Client: Which surface of the target, enoyl-CoA hydratase, does this minibinder cover?

Target sequence: MSGDSVSEGRSAATRESGSEGRSAATRESGSEGRSAATRESVRVERKGAVTTVILDRPHARNAVDGPTAMALFNAFEEFDRDESASVAVLWGDHGTFCAGADLKAMGTPDSNPLHRPRAGSDVAGPAAPGPMGPSRMVLSKPVIAAVSGFAVAGGLELALWCDLRVAEQDAVFGVYCRRWGVPLIDGGTVRLPRIIGHSRAMDLILTGRAVDADEALAIGLANRVVPTGQARRAAEELAAELAELPQLCLRSDRLSALNQWGNSEAEAMDFEFGSLSRVAAESLAGAARFAEGAGRHGAPA

Starting binder: SVVERTREQAARLVRFLIKAPIDPADSYQAQRDAFAVYIEAGDDPEGAAEEVRRLVAIARRSGDREFARLVRELRSLVEELLS

Folding the sequences together gives this model.
């Protein structure tokens, strides 16, 4: 009986379908004719079981300030709690995935959160926002980055926080912003080596060089490369495919893979095995409801 | 707009530099400077002009004609931002 792990705090989202964000700002209808200051920096659009979270700060090349970090955090917290949603996509509109933290916000009330991350084994409560917002959250469901244009510095860290990266042919990934000398403090030095290996990660960290889409694919930084203009569509198609798979198994296997870092093999395998108990209990409950004539497929009893 | 064209040219320069056959230390420096122009064009065109001056110097010592051409185009756009 190990119900105190993954399932508790993350699934408690109470958000319903659809916010006004589904169509709040298409590029044609709003962005040029009304200042970016009159629009939300994050839009949320839903199609079936796929939630697309969209950075929409074209004047800042989708850089993330404090309010934007909070909007991203809130959007993914709501996604995680939304029982009708299975997979999210993170995309930057207007040709840039994310240019990093908004350095103009430094020293103002709009500065990004800089709280020290807590080390610990208990993730039951809501995570505190990272400087980029969701980057410290461990969601119960997968997220795909749709990378159009640049994903650099904190923007790279958002992409690394996602489970998969679908990049456009002209996408550029980068670790370092020379102008500020700002260190990676939102998971870049933790996740980049895990994703592309230590030696390749050290090359990118030390040299600060950029990586194009072909190299990103070759080294595992990107999982897919698609024609320019197609990253959002391709990521949403992949998300829809994942949403058609058995979700309990998919989510359990994902969390097992995330959990194993920092544990002994024996501890990680113990956590892995615990998924059978969780899935079996739900299957038995479903069978009991069916046997009692609850009847309708998909209807809760 | 001139800001959008400047950003597009800065991005083009970064993509060129990733594969350019120039000294690696110069390439990495130029990539950072071009990316800084990409960020600064909308909000700090004078900062962008400083980055372009550094790019001009790097391009000259590299001897690479295409690099020099791309930097001259970027310089013209940044000058237009300032005017």
């Amino acid at each position: 009986m190990s119900g105190d792990s993954v399932s508790e705090g993350r699934s408690a989202a109470t958000r319903e379908s659809g916010s006004e964000g589904r169509s709040a700002a298409t590029r044609e209808s709003g962005s040029e004719g009304r200042s970016a200051a009159t629009r939300e920096s994050v839009r949320v659009e839903r199609k079936g079981a796929v939630t697309t979270v969209i950075l929409d700060r074209p004047h800042a090349r989708n850089a993330v300030d404090g309010p934007t970090a909070m909007a991203l955090f809130n959007a993914f917290e709501e996604f995680d709690r939304d029982e009708s949603a299975s997979v999210a996509v993170l995309w930057g509109d207007h040709g840039t995935f994310c240019a990093g933290a908004d350095l103009k916000a430094m020293g103002t009330p709009d500065s990004n959160p800089l709280h020290r991350p807590r080390a610990g084994s208990d993730v039951a409560g809501p995570a505190a926002p990272g400087p980029m917002g969701p980057s410290r959250m461990v969601l119960s469901k997968p997220v795909i980055a749709a990378v159009s244009g640049f994903a650099v510095a904190g923007g790279l860290e958002l992409a690394l926080w996602c489970d998969l990266r679908v990049a456009e042919q002209d996408a550029v990934f980068g670790v370092y912003c020379r102008r500020w000398g700002v260190p990676l403090i939102d998971g870049g030095t933790v996740r980049l080596p895990r994703i592309i290996g230590h030696s390749r990660a050290m090359d990118l960290i030390l040299t600060g060089r950029a990586v194009d889409a072909d190299e990103a694919l070759a080294i595992g930084l990107a999982n897919r490369v698609v024609p320019t203009g197609q990253a959002r569509r391709a990521a949403e198609e992949l998300a829809a495919e994942l949403a058609e798979l058995p979700q309990l198994c998919l989510r359990s296997d994902r969390l097992s893979a995330l959990n194993q870092w920092g544990n002994s093999e024996a501890e990680a395998m113990d956590f892995e095995f615990g998924s059978l108990s969780r899935v079996a209990a739900e299957s038995l409950a479903g069978a009991a409801r069916f046997a009692e004539g609850a009847g309708r497929h998909g209807a809760p009893a | 707009s001139v800001v959008e064209r400047t950003r597009e040219q800065a991005a083009r320069l970064v993509r060129f530099l990733i594969k350019a056959p120039i000294d690696p230390a110069d390439s990495y420096q130029a990539q950072r400077d071009a990316f800084a122009v990409y960020i600064e064009a909308g909000d700090d065109p004078e900062g962008a002009a400083e980055e372009v001056r550094r790019l001009v110097a790097i391009a000259r010592r590299s001897g690479d004609r295409e690099f020099a051409r791309l930097v001259r185009e970027l310089r013209s756009l940044v000058e237009e931002l300032l005017s």

Consultant: The helical, 83-residue binder covers a patch made largely of loops and strands, with target Phe150 and Val152 surrounded by charged residues such as Arg61, Lys104, Asp170 and Arg179. All structures and binding effects here are computed, not measured.

Client: What does I18L/Y38M do? Binder Ile18 rests against target Val172, Ala210 and Asp212, while binder Tyr38 touches target Phe150 and hydrogen-bonds to Arg61 and Thr96.

Consultant: This variant is far less likely to bind, by the model, so the starting design remains the baseline. No reliable bound arrangement emerges. Losing tyrosine's ring and hydroxyl may matter, as may leucine's different branching, but the two cannot be separated.

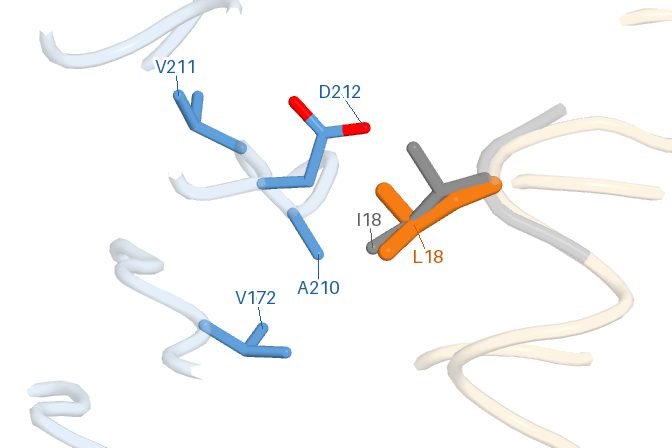
I18L near target Val172, Ala210 and Asp212, with the old side chain gray, the new one orange and target residues blue. These views use one predicted model apiece and draw its polar contacts as dashes; some don't hold up in repeat predictions, and the text doesn't count them.

Client: And D44E? Binder Asp44, in a loop, forms a salt bridge with target Arg179.

Consultant: The predicted effect is negative. Glu44 pairs with target Lys104 instead, and the backbone of binder Ile39 gains a hydrogen bond to target Arg61. These apparently do not make up for leaving Arg179.

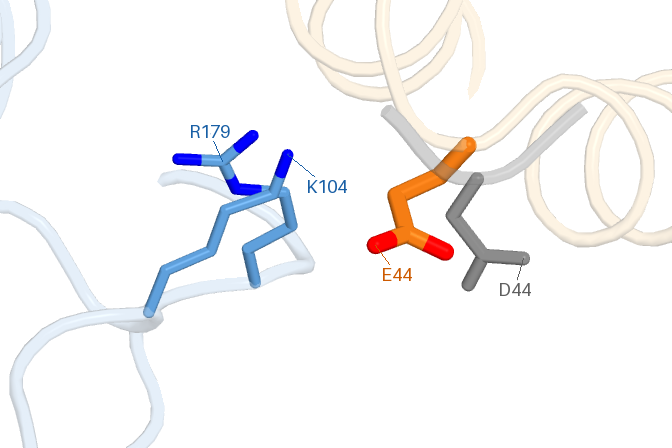
D44E with target Lys104 and Arg179.

Client: What about R32E/A36F, in the second helix? Binder Arg32 touches target Tyr176 and hydrogen-bonds to the Thr207 backbone; binder Ala36 has no lasting contact.

Consultant: The modelled interaction gets stronger, and both mutations enter the baseline. The binder shifts, with Glu32 meeting target Cys177 and Trp180 and joining binder Asp33 in salt bridges to target Arg179. Binder Phe36 also lies against Trp180. An acid probably suits this arginine-bearing loop, and the ring adds nonpolar contact, but neither earns the credit alone.

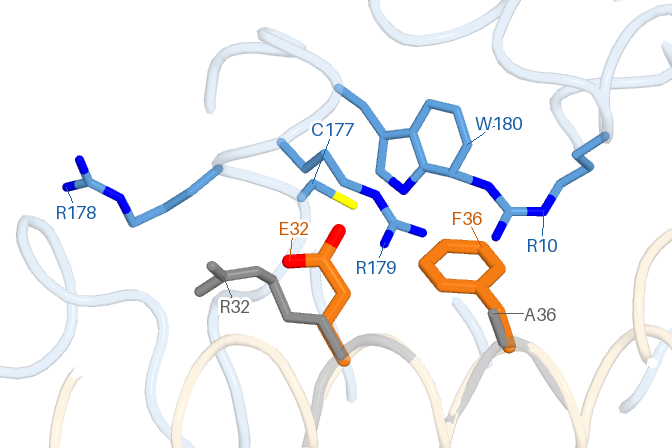
R32E/A36F near target Cys177, Arg179 and Trp180, with the old binder laid onto the new pose.

Client: Binder Asp43 has a salt bridge to target Lys104. How does D43W fare?

Consultant: It is predicted to bind more weakly. The pose moves, and tryptophan touches Lys104 without pairing with its charge, which may explain the loss.

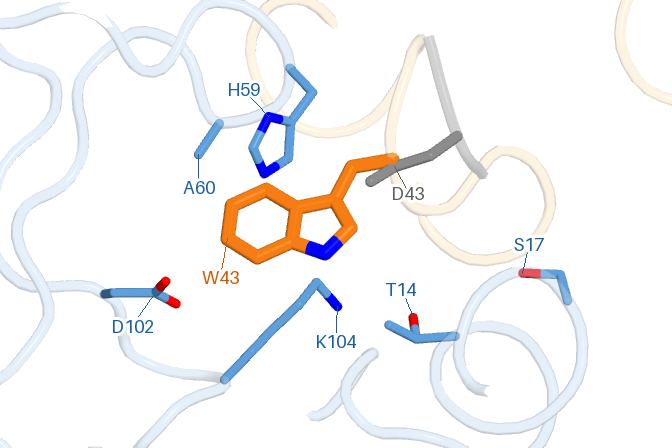
D43W with target residues including Asp102 and Lys104.

Client: And R7Q/F36W? Binder Arg7, in the first helix, lies against the similarly charged target Arg61, and binder Phe36 against target Trp180.

Consultant: The pair is predicted to impair binding. Gln7 only grazes Arg61, while Trp36 still meets Trp180. Either reduced contact at the first site or extra bulk at the second could be responsible.

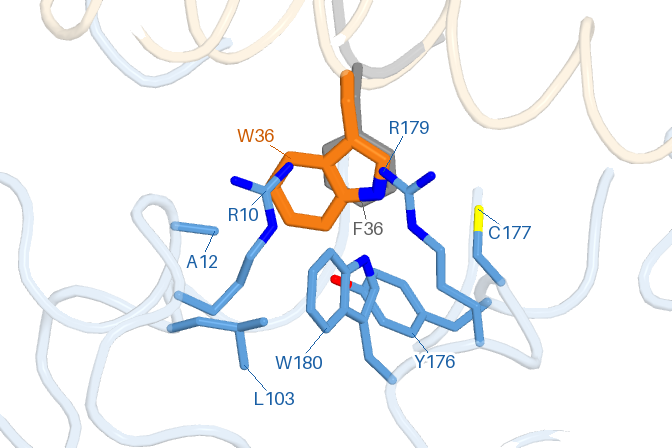
F36W near target Tyr176, Arg179 and Trp180.

Client: What happens with F35L? Binder Phe35 sits among target Ala99, Phe150, Val152 and Tyr176.

Consultant: This variant is predicted to bind more tightly and becomes the baseline. Leucine keeps all those neighbours except Ala99, which binder Ile39 now reaches. Binder Glu32 trades its salt bridge with target Arg179 for a hydrogen bond to that residue's backbone. The smaller hydrophobic side chain may let the helix settle into a better position.

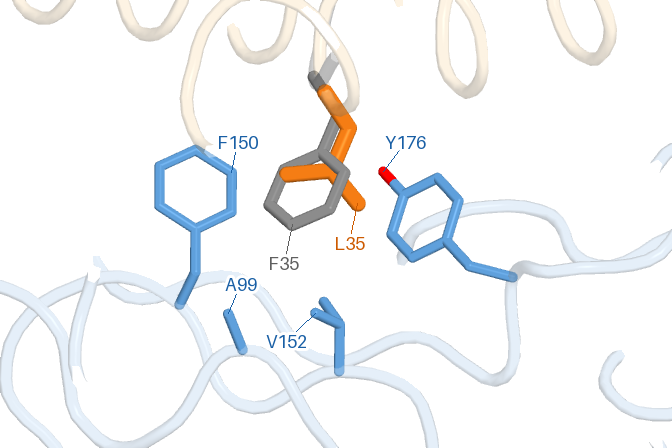
F35L among target Ala99, Phe150, Val152 and Tyr176.

Client: How about E32R/E51D? Binder Glu32 lies along target Tyr176, Cys177, Arg179 and Trp180, and binder Glu51, in the third helix, pairs with Arg179.

Consultant: The modelled interaction gets much weaker. Asp51 keeps the salt bridge, but Arg32 turns toward target Thr207 and Gly208, and binder Glu40 loses its bridge to target Lys104. Repulsion from the positive loop is plausible, though the shorter acid may contribute.

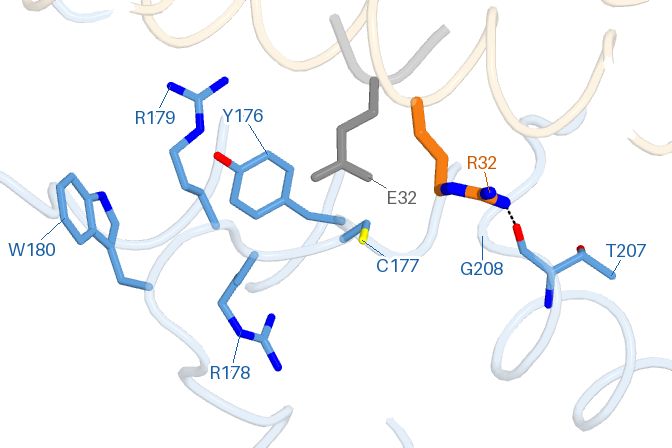
E32R with target Tyr176 through Trp180, Thr207 and Gly208.

Client: And E51H, at that same binder partner of target Arg179?

Consultant: Binding is less likely, by the model. Histidine only brushes target Arg179 and Trp180, and binder Glu32 loses its backbone hydrogen bond. A mostly neutral ring probably cannot hold the arginine as an acid does.

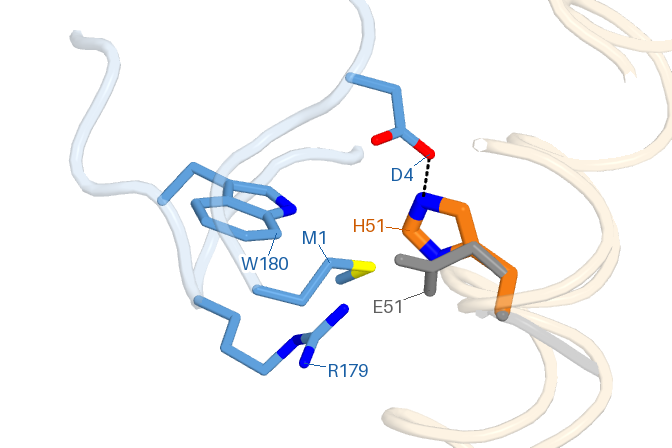
E51H near target Arg179 and Trp180, with the old binder laid onto the new pose.

Client: What of Y28R/I39N? Binder Tyr28 contacts target Thr207 and Arg209, and binder Ile39 contacts target Ala99.

Consultant: Together their predicted effect is negative. Arg28 keeps the same neighbours, Asn39 scarcely reaches target Arg61 and Ala99, and binder Gln31 moves its hydrogen bond from the target's Ala210 backbone to Tyr176. Lost nonpolar contact or a positive charge beside Arg209 could each hurt.

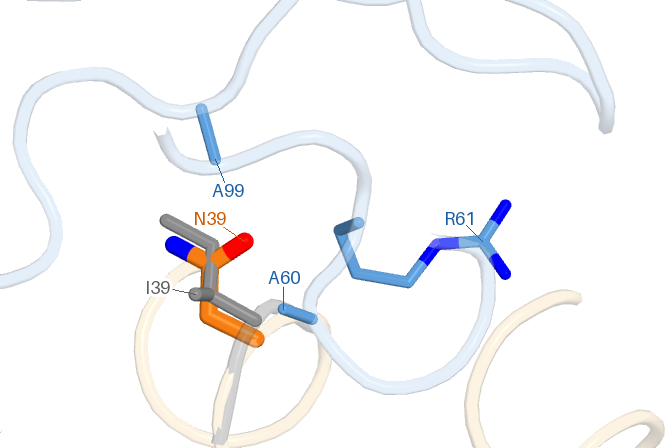
I39N with target Ala60, Arg61 and Ala99.

Client: What does I18M do where binder Ile18 meets target Val172, Ala210 and Asp212?

Consultant: It weakens the modelled interaction. Methionine adds target Val211 to those contacts, but binder Tyr28 leaves target Thr207 and Arg209, and binder Gln31 loses its bond to Ala210. The longer chain seems to disturb the fit nearby.

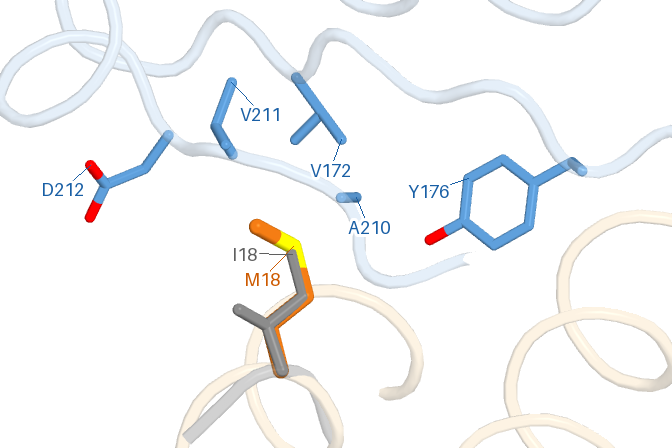
I18M near target Val172, Ala210, Val211 and Asp212, with the old binder laid onto the new pose.

Client: And Q31F? Binder Gln31 hydrogen-bonds to the backbone of target Ala210.

Consultant: The variant is predicted to bind far more weakly. Phenylalanine touches Ala210 but cannot make that bond, probably leaving a polar backbone group covered and without a partner.

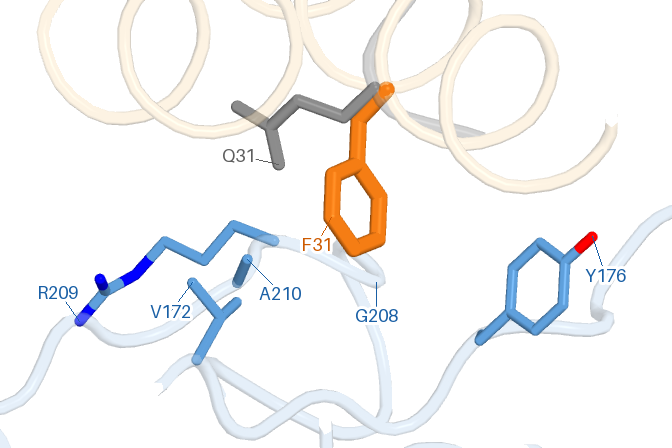
Q31F near target Tyr176, Arg209 and Ala210.

Client: How does R7Y fare, with binder Arg7 lying against target Arg61?

Consultant: It is predicted to improve binding and joins the baseline. Tyrosine keeps the contact, likely offering Arg61 a flat ring without charge repulsion. Glutamine also removes the charge but hardly reaches Arg61, so size may matter too, although that variant carries a second mutation.

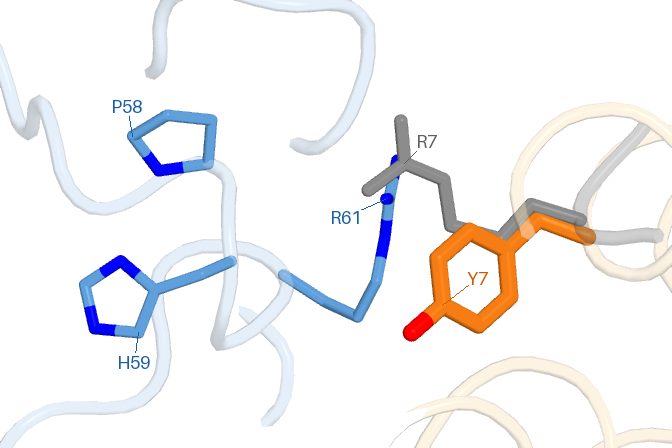
R7Y with target Pro58, His59 and Arg61.

Client: What about R15N? Binder Arg15 touches target Phe150 and holds Asp170 through a salt bridge and a backbone hydrogen bond.

Consultant: The predicted effect is strongly negative. Asparagine makes only glancing contact with target Asp170 and Val172, and binder Gln31 loses its bond to target Ala210. Arginine's reach and charge both appear valuable here.

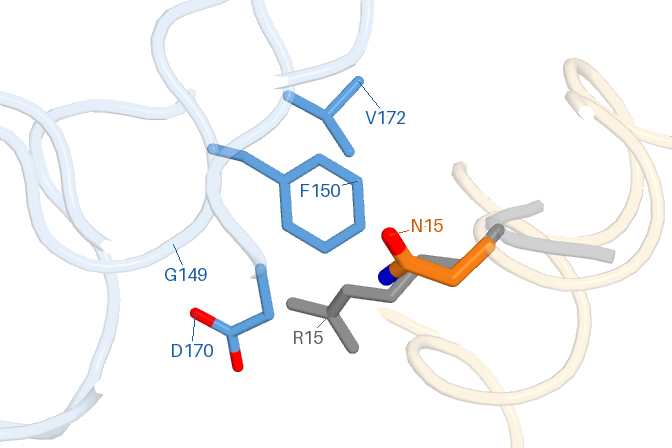
R15N near target Phe150, Asp170 and Val172.

Client: And E32Q? Binder Glu32 now lies along target Tyr176 through Arg179, hydrogen-bonding to Trp180 and the backbones of Arg178 and Arg179.

Consultant: Predicted binding is essentially unchanged, and the baseline keeps Glu32. Glutamine retains the Tyr176 contact and the Arg179 backbone bond, suggesting that a negative charge is not essential here.

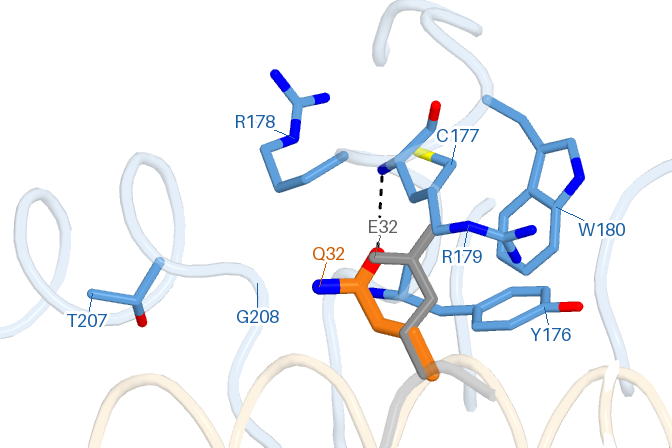
E32Q beside target Tyr176 through Trp180.

Client: What does Y7R/E32R do? Binder Tyr7 rests on target Arg61, and binder Glu32 on that same loop.

Consultant: By the model, binding becomes much less likely. Arg7 hydrogen-bonds to the backbone of target His59 but restores like charges at Arg61. Arg32 turns to target Thr207 and Gly208, while binder Phe36 leaves target Trp180. Both reversions probably contribute.

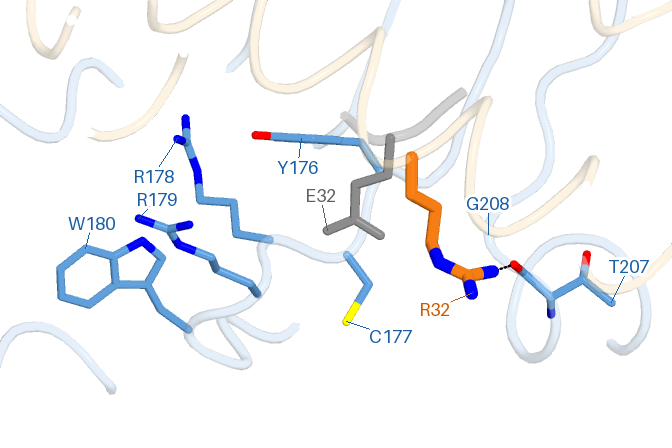
E32R near target Arg179, Trp180, Thr207 and Gly208.

Client: And E32K/L35F? Binder Glu32 holds the loop, while binder Leu35 touches target Phe150, Val152 and Tyr176.

Consultant: These mutations are predicted to impair binding greatly. Lys32 only skims target Tyr176 and Thr207, and binder Asp33 loses its bridge to target Arg179. Phe35 additionally reaches target Val172 and Ala210, so broader contact need not help. A positive residue again seems ill-suited to the loop, though the ring may share the blame.

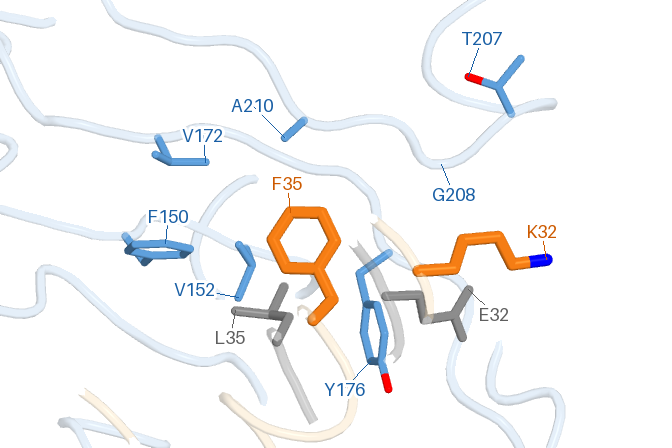
E32K/L35F near target Phe150, Val152, Tyr176 and Thr207.

Client: Which design comes out best overall?

Consultant: The one carrying R7Y/R32E/F35L/A36F, which has a confidently modelled interface and is predicted to bind far more tightly than the start.

Its sequence: SVVERTYEQAARLVRFLIKAPIDPADSYQAQEDALFVYIEAGDDPEGAAEEVRRLVAIARRSGDREFARLVRELRSLVEELLS

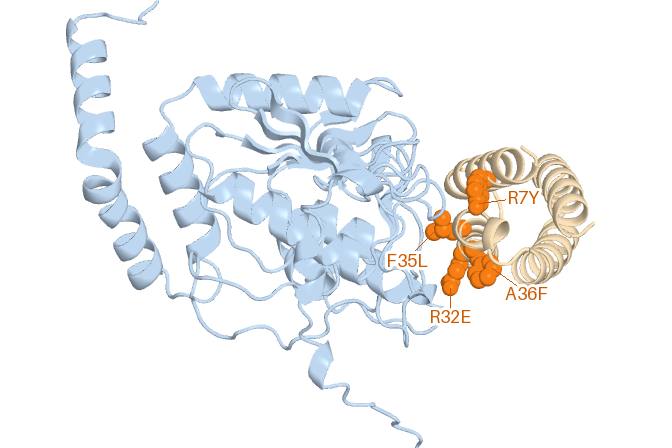
The whole final complex, with the target pale blue, the binder pale orange and side chains that differ from the start as orange spheres.

Client: So what does this target want from a binder?

Consultant: The predictions favor a hydrophobic centre, with binder Ala11, Val14, Leu35 and Tyr38 around target Phe150. Leucine is preferred over phenylalanine at 35, and isoleucine over methionine at nearby 18. Beside this centre they favor precise polar anchors: binder Arg15 for target Asp170, and binder Gln31 for the target's Ala210 backbone.

At the positive rim, they favor tyrosine at binder position 7 against target Arg61, an acid at 51 for target Arg179, and aspartates at 43 and 44. Binder position 32 accepts glutamate or glutamine to hydrogen-bond with the loop. Binder Phe36 covers target Trp180, though its separate contribution is unknown.

They argue against shortening binder Arg15 or putting rings in place of Gln31, Asp43 or Glu51. Arginine or lysine at 32 also looks best avoided, although that evidence comes only from paired mutations.